User: The target is a bacterial polymerase beta nucleotidyltransferase domain-containing protein: MNKMEYRSVWDERKEEERQRRKSAIEKAELVAKVLKDKYHAKETILFGSLVSRPDFLWCGTDIDLLVKGLNSKKYFKILAEVSALAHPFQIDLIPFEKAMSPIKKRALKEGLRI

The starting antibody Fv, numbered sequentially along each chain, is: VH: DVQLQESGPSLVKPSQTLSLTCSVTGDSITDDKWSWIRKFPGNRLEYMGYVDYDGDTYYNPSLKSRISITRDTSKNQYYLDLNSVTTEDTATYYCANWSKEYWGQGTLVTVSA VL: DIVLTQSPATLSVTPGNSVSLSCRASQSVGLSLHWYQQKSHESPRLLIKYVEVLESGIPSRFSGSGSGTDFTLSINSVETEDFGMYFCQQNQNDLVTFGGGTKLEIK

Computed backbone of the complex, before any changes:
């Protein structure tokens, strides 16, 4: 592969990452709406690599949401439903009331309220 | 399983109030938003509004001066009142939850002198 | 109000053939677009939620696609029980709206 073909492959990979990120944000917004509409969540904050490092991936989850007012007795039912909606992206659903302080500080400082 | 059933009069005179009840079984009405929808002759569907899990309401702006949606959590029922009806309010009225996985069977209400 | 325009108004098809039904929104509804089937004298039946998620019990010959403003319901190899009315519906905001419907009928 010569230098010009190598650049073309790099450009295609860059565009694929942009489209993947755009699609993941769209799914995150859908999940947030369902949490508010169906499960009465008070506040949802998108954070993590999707917001802070758009060109860099790597954690185990694609979508990280900090959620205020989530019914803890229904947590696993809710997680199962929103995971299906977020497919093919993996989602981490973190109750605000149980989140560790560093996660709260990072999400509140860097997160996107959706 | 969740089941919804509409009840109320099938005939209402113009200028009167149309009043309907939706009875919900298999779920608590405090766990969802609960809607009224109507289908006119000619297959046009119109969303009328909802009552939510806190008892707050939303009404279609086209109906806002005439519509009231209320609930009774002890009976697990919610209600539609539509004031000052005309023949143009003749429709099949449905109750449904917000995501509309569950619908009542529908009740035809005719507005006629 | 978000207006949903369905086309065609009527679609005649021979059983065994595949069809696509269109729903276009006057502004973006994201992924908050759902499809219903209604047969004569029945309540509407949810087929597909959130553009592409098949409701439990719906045959896999039904599928959905699209985003934003342009959405499609596809039926692969139409069966006789599929004839009836099809509606799209959006709930991006509290003012839910429905499309005018497409009638699927036997050719």
């Amino acid at each position: 592969m010569n230098k010009m073909e190598y650049r073309s492959v790099w450009d295609e990979r860059k565009e694929e990452e942009r489209q993947r990120r755009k699609s993941a944000i769209e799914k995150a917004e859908l999940v947030a709406k369902v949490l508010k509409d169906k499960y009465h969540a008070k506040e949802t904050i998108l954070f993590g690599s999707l917001v802070s490092r758009p060109d860099f991936l790597w954690c185990g989850t694609d979508i990280d949401l900090l959620v205020k007012g989530l019914n803890s007795k229904k947590y696993f039912k809710i997680l199962a439903e929103v995971s299906a909606l977020a497919h093919p992206f993996q989602i981490d659903l973190i109750p605000f009331e149980k989140a560790m302080s560093p996660i709260k500080k990072r999400a509140l400082k860097e997160g996107l309220r959706i | 399983d969740v089941q919804l059933q509409e009840s109320g009069p099938s005939l209402v005179k113009p200028s009167q109030t149309l009043s309907l009840t939706c009875s919900v079984t298999g779920d608590s009405i405090t766990d969802d938003k609960w809607s009224w929808i109507r289908k006119f002759p000619g297959n046009r569907l119109e969303y009328m509004g909802y009552v939510d899990y806190d008892g707050d309401t939303y009404y279609n702006p086209s109906l806002k001066s005439r519509i009231s949606i209320t609930r009774d959590t002890s009976k697990n029922q919610y209600y539609l009142d539509l004031n000052s009806v005309t023949t143009e309010d003749t429709a099949t009225y449905y109750c449904a939850n917000w995501s509309k996985e569950y619908w009542g069977q529908g009740t035809l209400v005719t507005v006629s002198a | 109000d978000i207006v949903l325009t369905q086309s065609p108004a009527t679609l005649s098809v021979t059983p065994g053939n595949s069809v696509s039904l269109s729903c276009r929104a006057s502004q973006s509804v994201g992924l908050s677009l759902h499809w219903y089937q209604q047969k004569s004298h029945e309540s509407p039946r949810l087929l597909i939620k959130y553009v592409e998620v098949l409701e439990s019990g719906i045959p896999s010959r039904f599928s959905g696609s699209g985003s934003g403003t342009d959405f499609t319901l596809s039926i692969n190899s139409v069966e006789t029980e599929d004839f009836g009315m099809y509606f799209c519906q959006q709930n991006q905001n509290d003012l839910v709206t429905f499309g005018g419907g497409t009638k699927l009928e036997i050719k």

Model: All structures and outcomes here are predictions, and none has been tested experimentally.

User: What does heavy Y53F/light N93Y do? Heavy Y53 in CDR-H2 rests against target H40, and light N93 in CDR-L3 grazes target K33.

Model: The pair is computed to be unfavorable. The variant has no reliable placement on the target, so its contacts are unknown. Removing a hydroxyl or adding a bulky ring could be responsible.

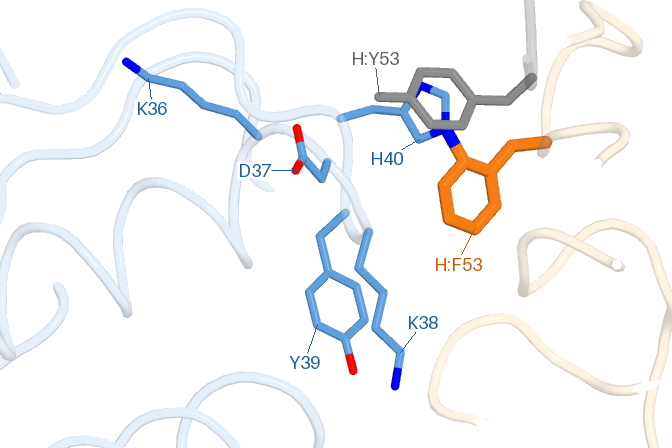
Heavy Y53F near target K36 to H40, with the old side chain gray, the new one orange and target residues blue. Dashes in these pictures mark polar contacts in a single prediction; some don't hold up in repeat predictions, and the text doesn't count them.

User: What about heavy Y53F/light V53D? Light V53, in CDR-L2, just reaches target L85.

Model: This is also computed to be unfavorable, with an uncertain binding mode. A charge beside leucine may be costly, though the shared Y53F is equally suspect.

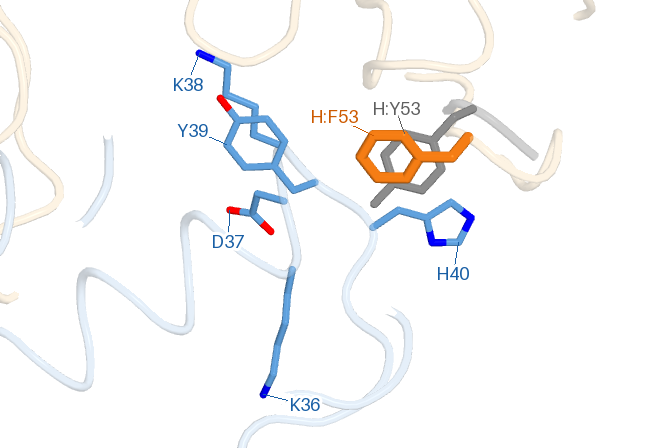
Heavy Y53F with target K36 to H40.

User: Take heavy W98H/light N91Q. Heavy W98 in CDR-H3 lies against target D37, and light N91 makes a backbone hydrogen bond with target K33.

Model: The computed effect is unfavorable, and no clear pose emerges. Histidine offers less packing surface than tryptophan, while the longer glutamine might disturb CDR-L3.

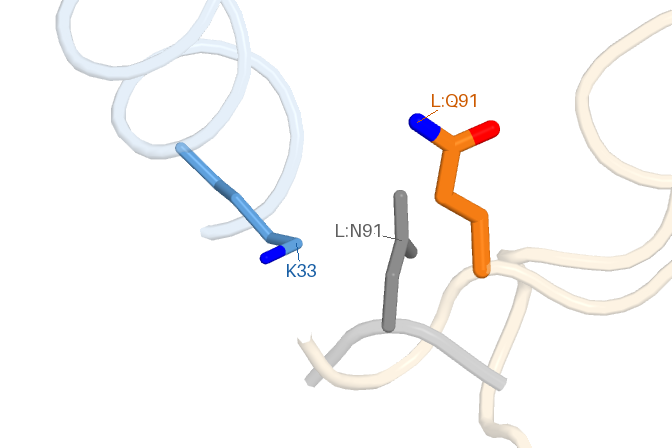
Light N91Q beside target K33.

User: And heavy Y53N/light N91Q, at the positions touching target H40 and K33?

Model: That variant is computed to be unfavorable and cannot be placed with confidence. Losing the ring against H40 is a plausible cause, but N91Q clouds the reading.

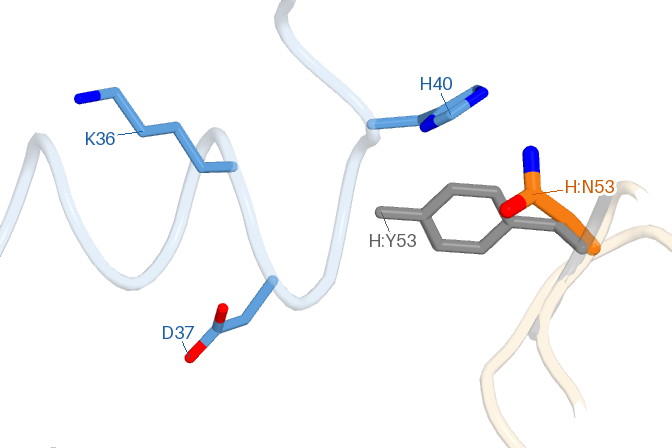
Heavy Y53N laid onto the earlier pose, with target K36, D37 and H40.

User: Heavy W98Y/S99N changes the residue on target D37 and a neighbor with no stable contact. How does it fare?

Model: It is computed to be unfavorable, leaving the pose in doubt. Tyrosine may not fill tryptophan's space, or asparagine may reshape the loop.

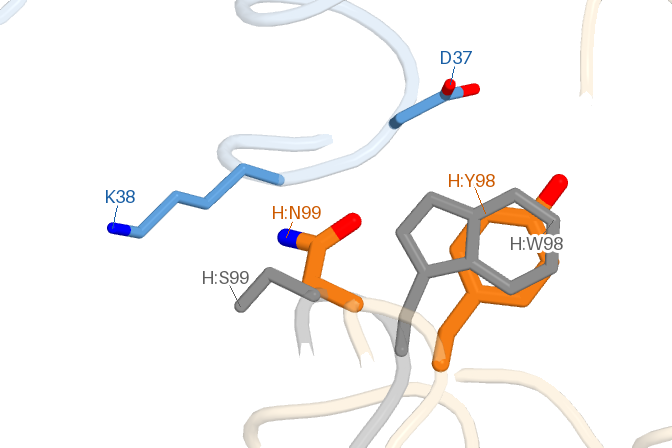
Heavy W98Y/S99N with target D37 and K38.

User: How about heavy Y53S/light Y50H? Heavy Y53 meets target H40, while light Y50 in CDR-L2 covers target L30, V34 and L85.

Model: Together they are computed to be unfavorable, with no dependable pose. Those three aliphatic residues form a hydrophobic patch that probably suits tyrosine better than the smaller, more polar histidine. Serine also removes the ring at H40.

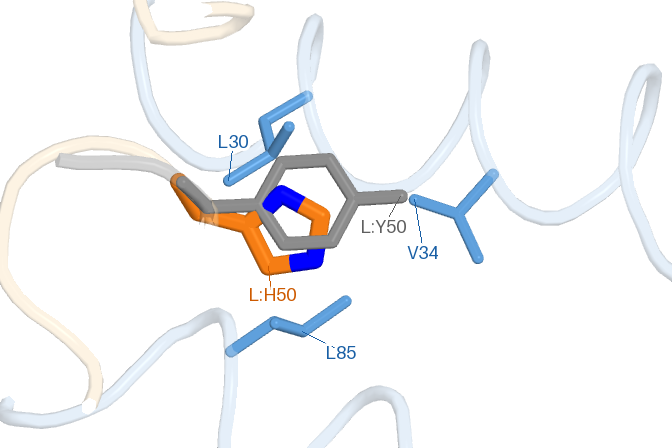
Light Y50H laid onto the earlier pose, with target L30, V34 and L85.

User: Consider heavy D54Y/light N91Y. Heavy D54 hydrogen-bonds to target H40 and forms a salt bridge with K42; light N91 bonds to target K33.

Model: The result is computed to be unfavorable, and the binding geometry is unresolved. Tyrosine cannot supply the charge that pairs with K42, and either ring might crowd its surroundings.

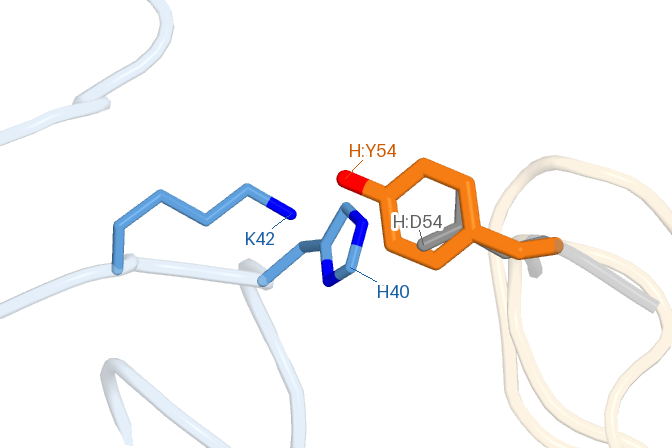
Heavy D54Y laid onto the earlier pose, with target H40 and K42.

User: What happens with light L31M/Y50S? L31 in CDR-L1 sits against target E26, K27 and L30, next to Y50's patch.

Model: These swaps are computed to be unfavorable, yielding no trustworthy complex. Serine would probably leave the patch uncovered, and flexible methionine may fit less snugly than leucine.

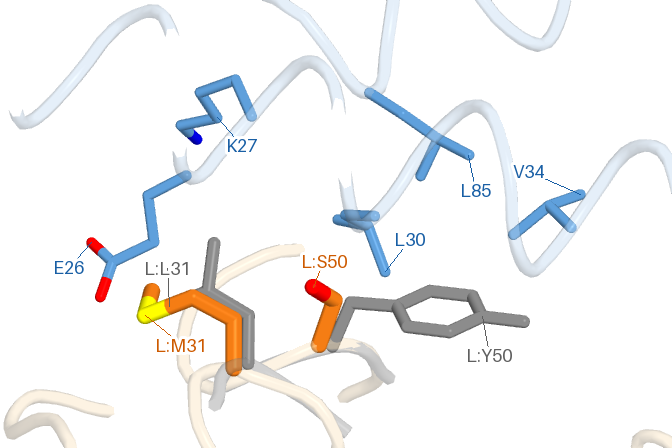
Light L31M/Y50S laid onto the earlier pose, with target E26, K27, L30, V34 and L85.

User: What of heavy D31E/light L54R? Heavy D31 in CDR-H1 brushes target K38, and light L54 in CDR-L2 has no lasting contact.

Model: This variant is computed to be favorable and becomes the current lead. Heavy E31 forms a salt bridge with target K74, while light R54 stays without a stable partner. Glutamate's extra methylene plausibly brings the charge within reach, though neither swap is tested alone.

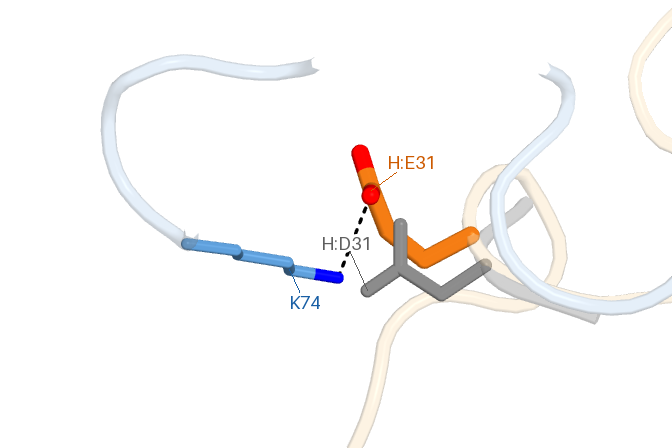
Heavy D31E beside target K74.

User: On that lead, what does light L31Y/Q92G do? L31 meets target E26, K27 and L30, and Q92 makes a backbone hydrogen bond with target K33.

Model: It is computed to be unfavorable, without a credible pose. Tyrosine may be too large for leucine's spot, and glycine may loosen the backbone facing K33.

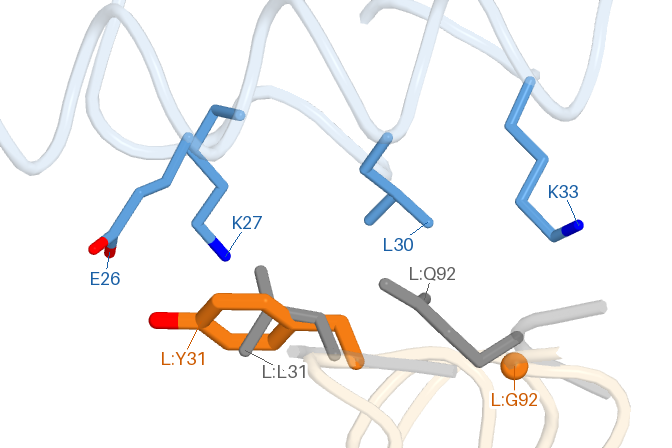
Light L31Y/Q92G with target E26, K27, L30 and K33.

User: And heavy D54N/W98M? In the current lead, D54 only skims target H40 and K42, while W98 still lies on target D37.

Model: The computed effect is strongly unfavorable, and the placement becomes uncertain. With D54 so lightly engaged, losing the broad indole ring seems the likelier cause, although the lost charge could matter too.

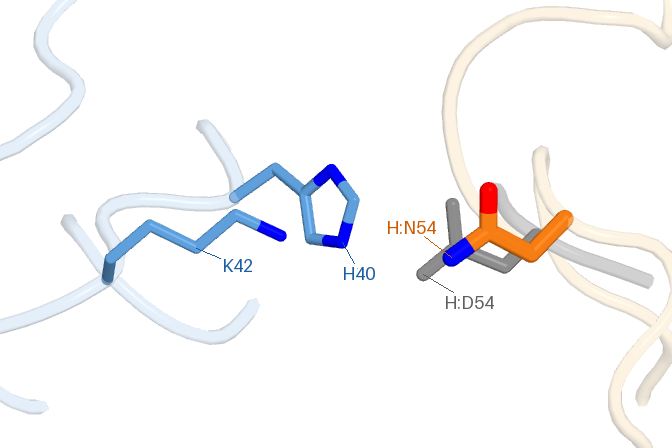
Heavy D54N laid onto the earlier pose, with target H40 and K42.

User: Take heavy Y53F/light Y50I. Heavy Y53 now hydrogen-bonds to the backbone of target D37 and K38 besides touching H40, and light Y50 covers the hydrophobic patch.

Model: This pair is computed to be strongly unfavorable, with no settled binding mode. Phenylalanine lacks a hydroxyl for hydrogen bonding, and isoleucine, though hydrophobic, may not span the patch as a flat ring does.

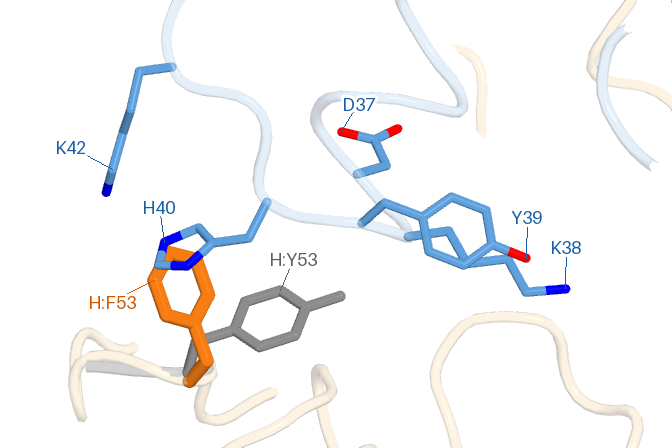
Heavy Y53F laid onto the earlier pose, with target D37 to H40 and K42.

User: What about heavy S99A/K100L in CDR-H3? S99 lightly touches target K38, and K100 has no consistent contact.

Model: The variant is computed to be strongly favorable and takes over as the current lead, keeping heavy D31E and light L54R. Heavy A99 and W98 now both press against target K38, while heavy L100 has no stable contact. Light K49 gains a salt bridge with target E81.

Heavy K33 trades its salt bridge with target D37 for a hydrogen bond to that residue's backbone. Heavy Y53 loses its bond to the D37 backbone, and light N91 loses its bond to target K33.

Alanine may suit the hydrocarbon stem of K38, and removing a lysine may ease repulsion from this lysine-rich surface. Either swap could drive the gain.

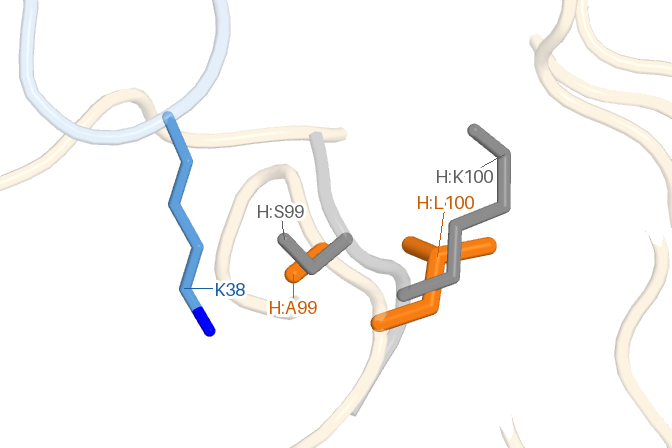
Heavy S99A/K100L with target K38.

User: How does heavy W98Y/light S32W compare? Heavy W98 now leans on target D37 and K38, and light S32 in CDR-L1 makes only glancing contact with target K33.

Model: It is computed to be strongly unfavorable, and its pose is unreliable. Tyrosine may cover D37 and K38 less well, while tryptophan may not fit where serine sits.

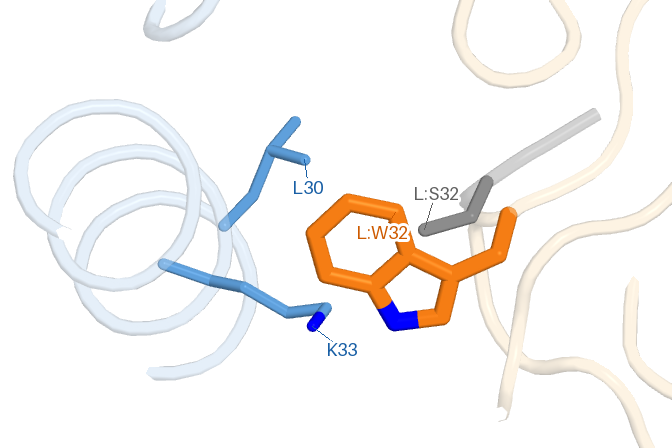
Light S32W with target L30 and K33.

User: And heavy D54E/light Q92Y? Heavy D54 has no persistent contact in the current lead, and light Q92 keeps its backbone bond with target K33.

Model: The pair is computed to be roughly neutral, so it is not carried forward. Heavy E54 hydrogen-bonds to target H40, and light Y92 retains the backbone bond while also lying against K33. The contacts do not explain why these additions bring no gain.

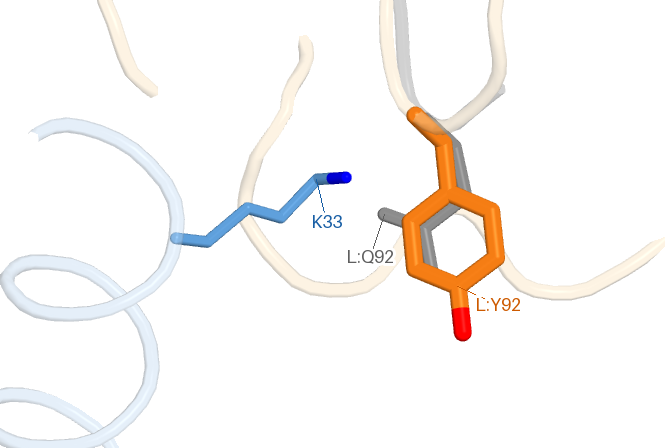
Light Q92Y beside target K33.

User: Which design is best overall?

Model: The best carries heavy D31E/S99A/K100L and light L54R. It is computed to be much more favorable than the start, with moderate confidence in its interface.

Its sequence is: VH: DVQLQESGPSLVKPSQTLSLTCSVTGDSITEDKWSWIRKFPGNRLEYMGYVDYDGDTYYNPSLKSRISITRDTSKNQYYLDLNSVTTEDTATYYCANWALEYWGQGTLVTVSA VL: DIVLTQSPATLSVTPGNSVSLSCRASQSVGLSLHWYQQKSHESPRLLIKYVEVRESGIPSRFSGSGSGTDFTLSINSVETEDFGMYFCQQNQNDLVTFGGGTKLEIK

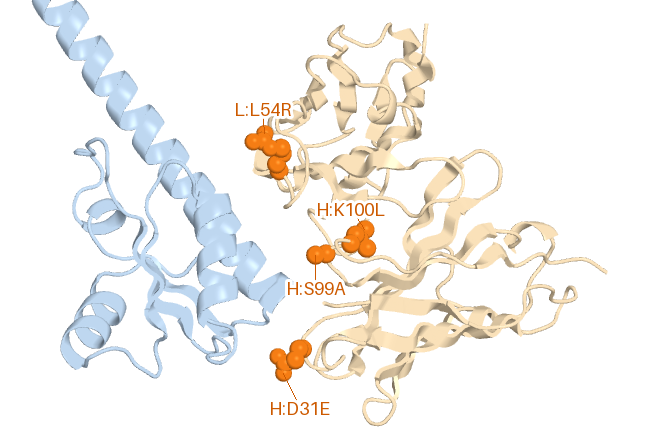
The final complex, with the target pale blue, the binder pale orange and side chains that differ from the start as orange spheres.

User: What does this target want from a binder?

Model: The predictions favor hydrophobic cover for target L30, V34, A84 and L85, supplied by light Y50 with light L31 and V53. They also favor heavy W98 over target D37 and K38, a small nonpolar heavy A99 against K38, and heavy Y53 bonding to the K38 backbone while packing along K38 to H40.

Complementary charges surround this core. Heavy D27 and E31 pair with target K74, heavy E101 with K38, light E52 with K27, and light K49 with E81, although heavy E101 also sits near that like-charged E81. Light 92 holds target K33 through a backbone bond, with either glutamine or tyrosine.

The predictions argue against replacing heavy Y53, heavy W98 or light Y50, even with other aromatics, and against changing light L31 or N91. Every swap comes paired with another, so these preferences remain inferences.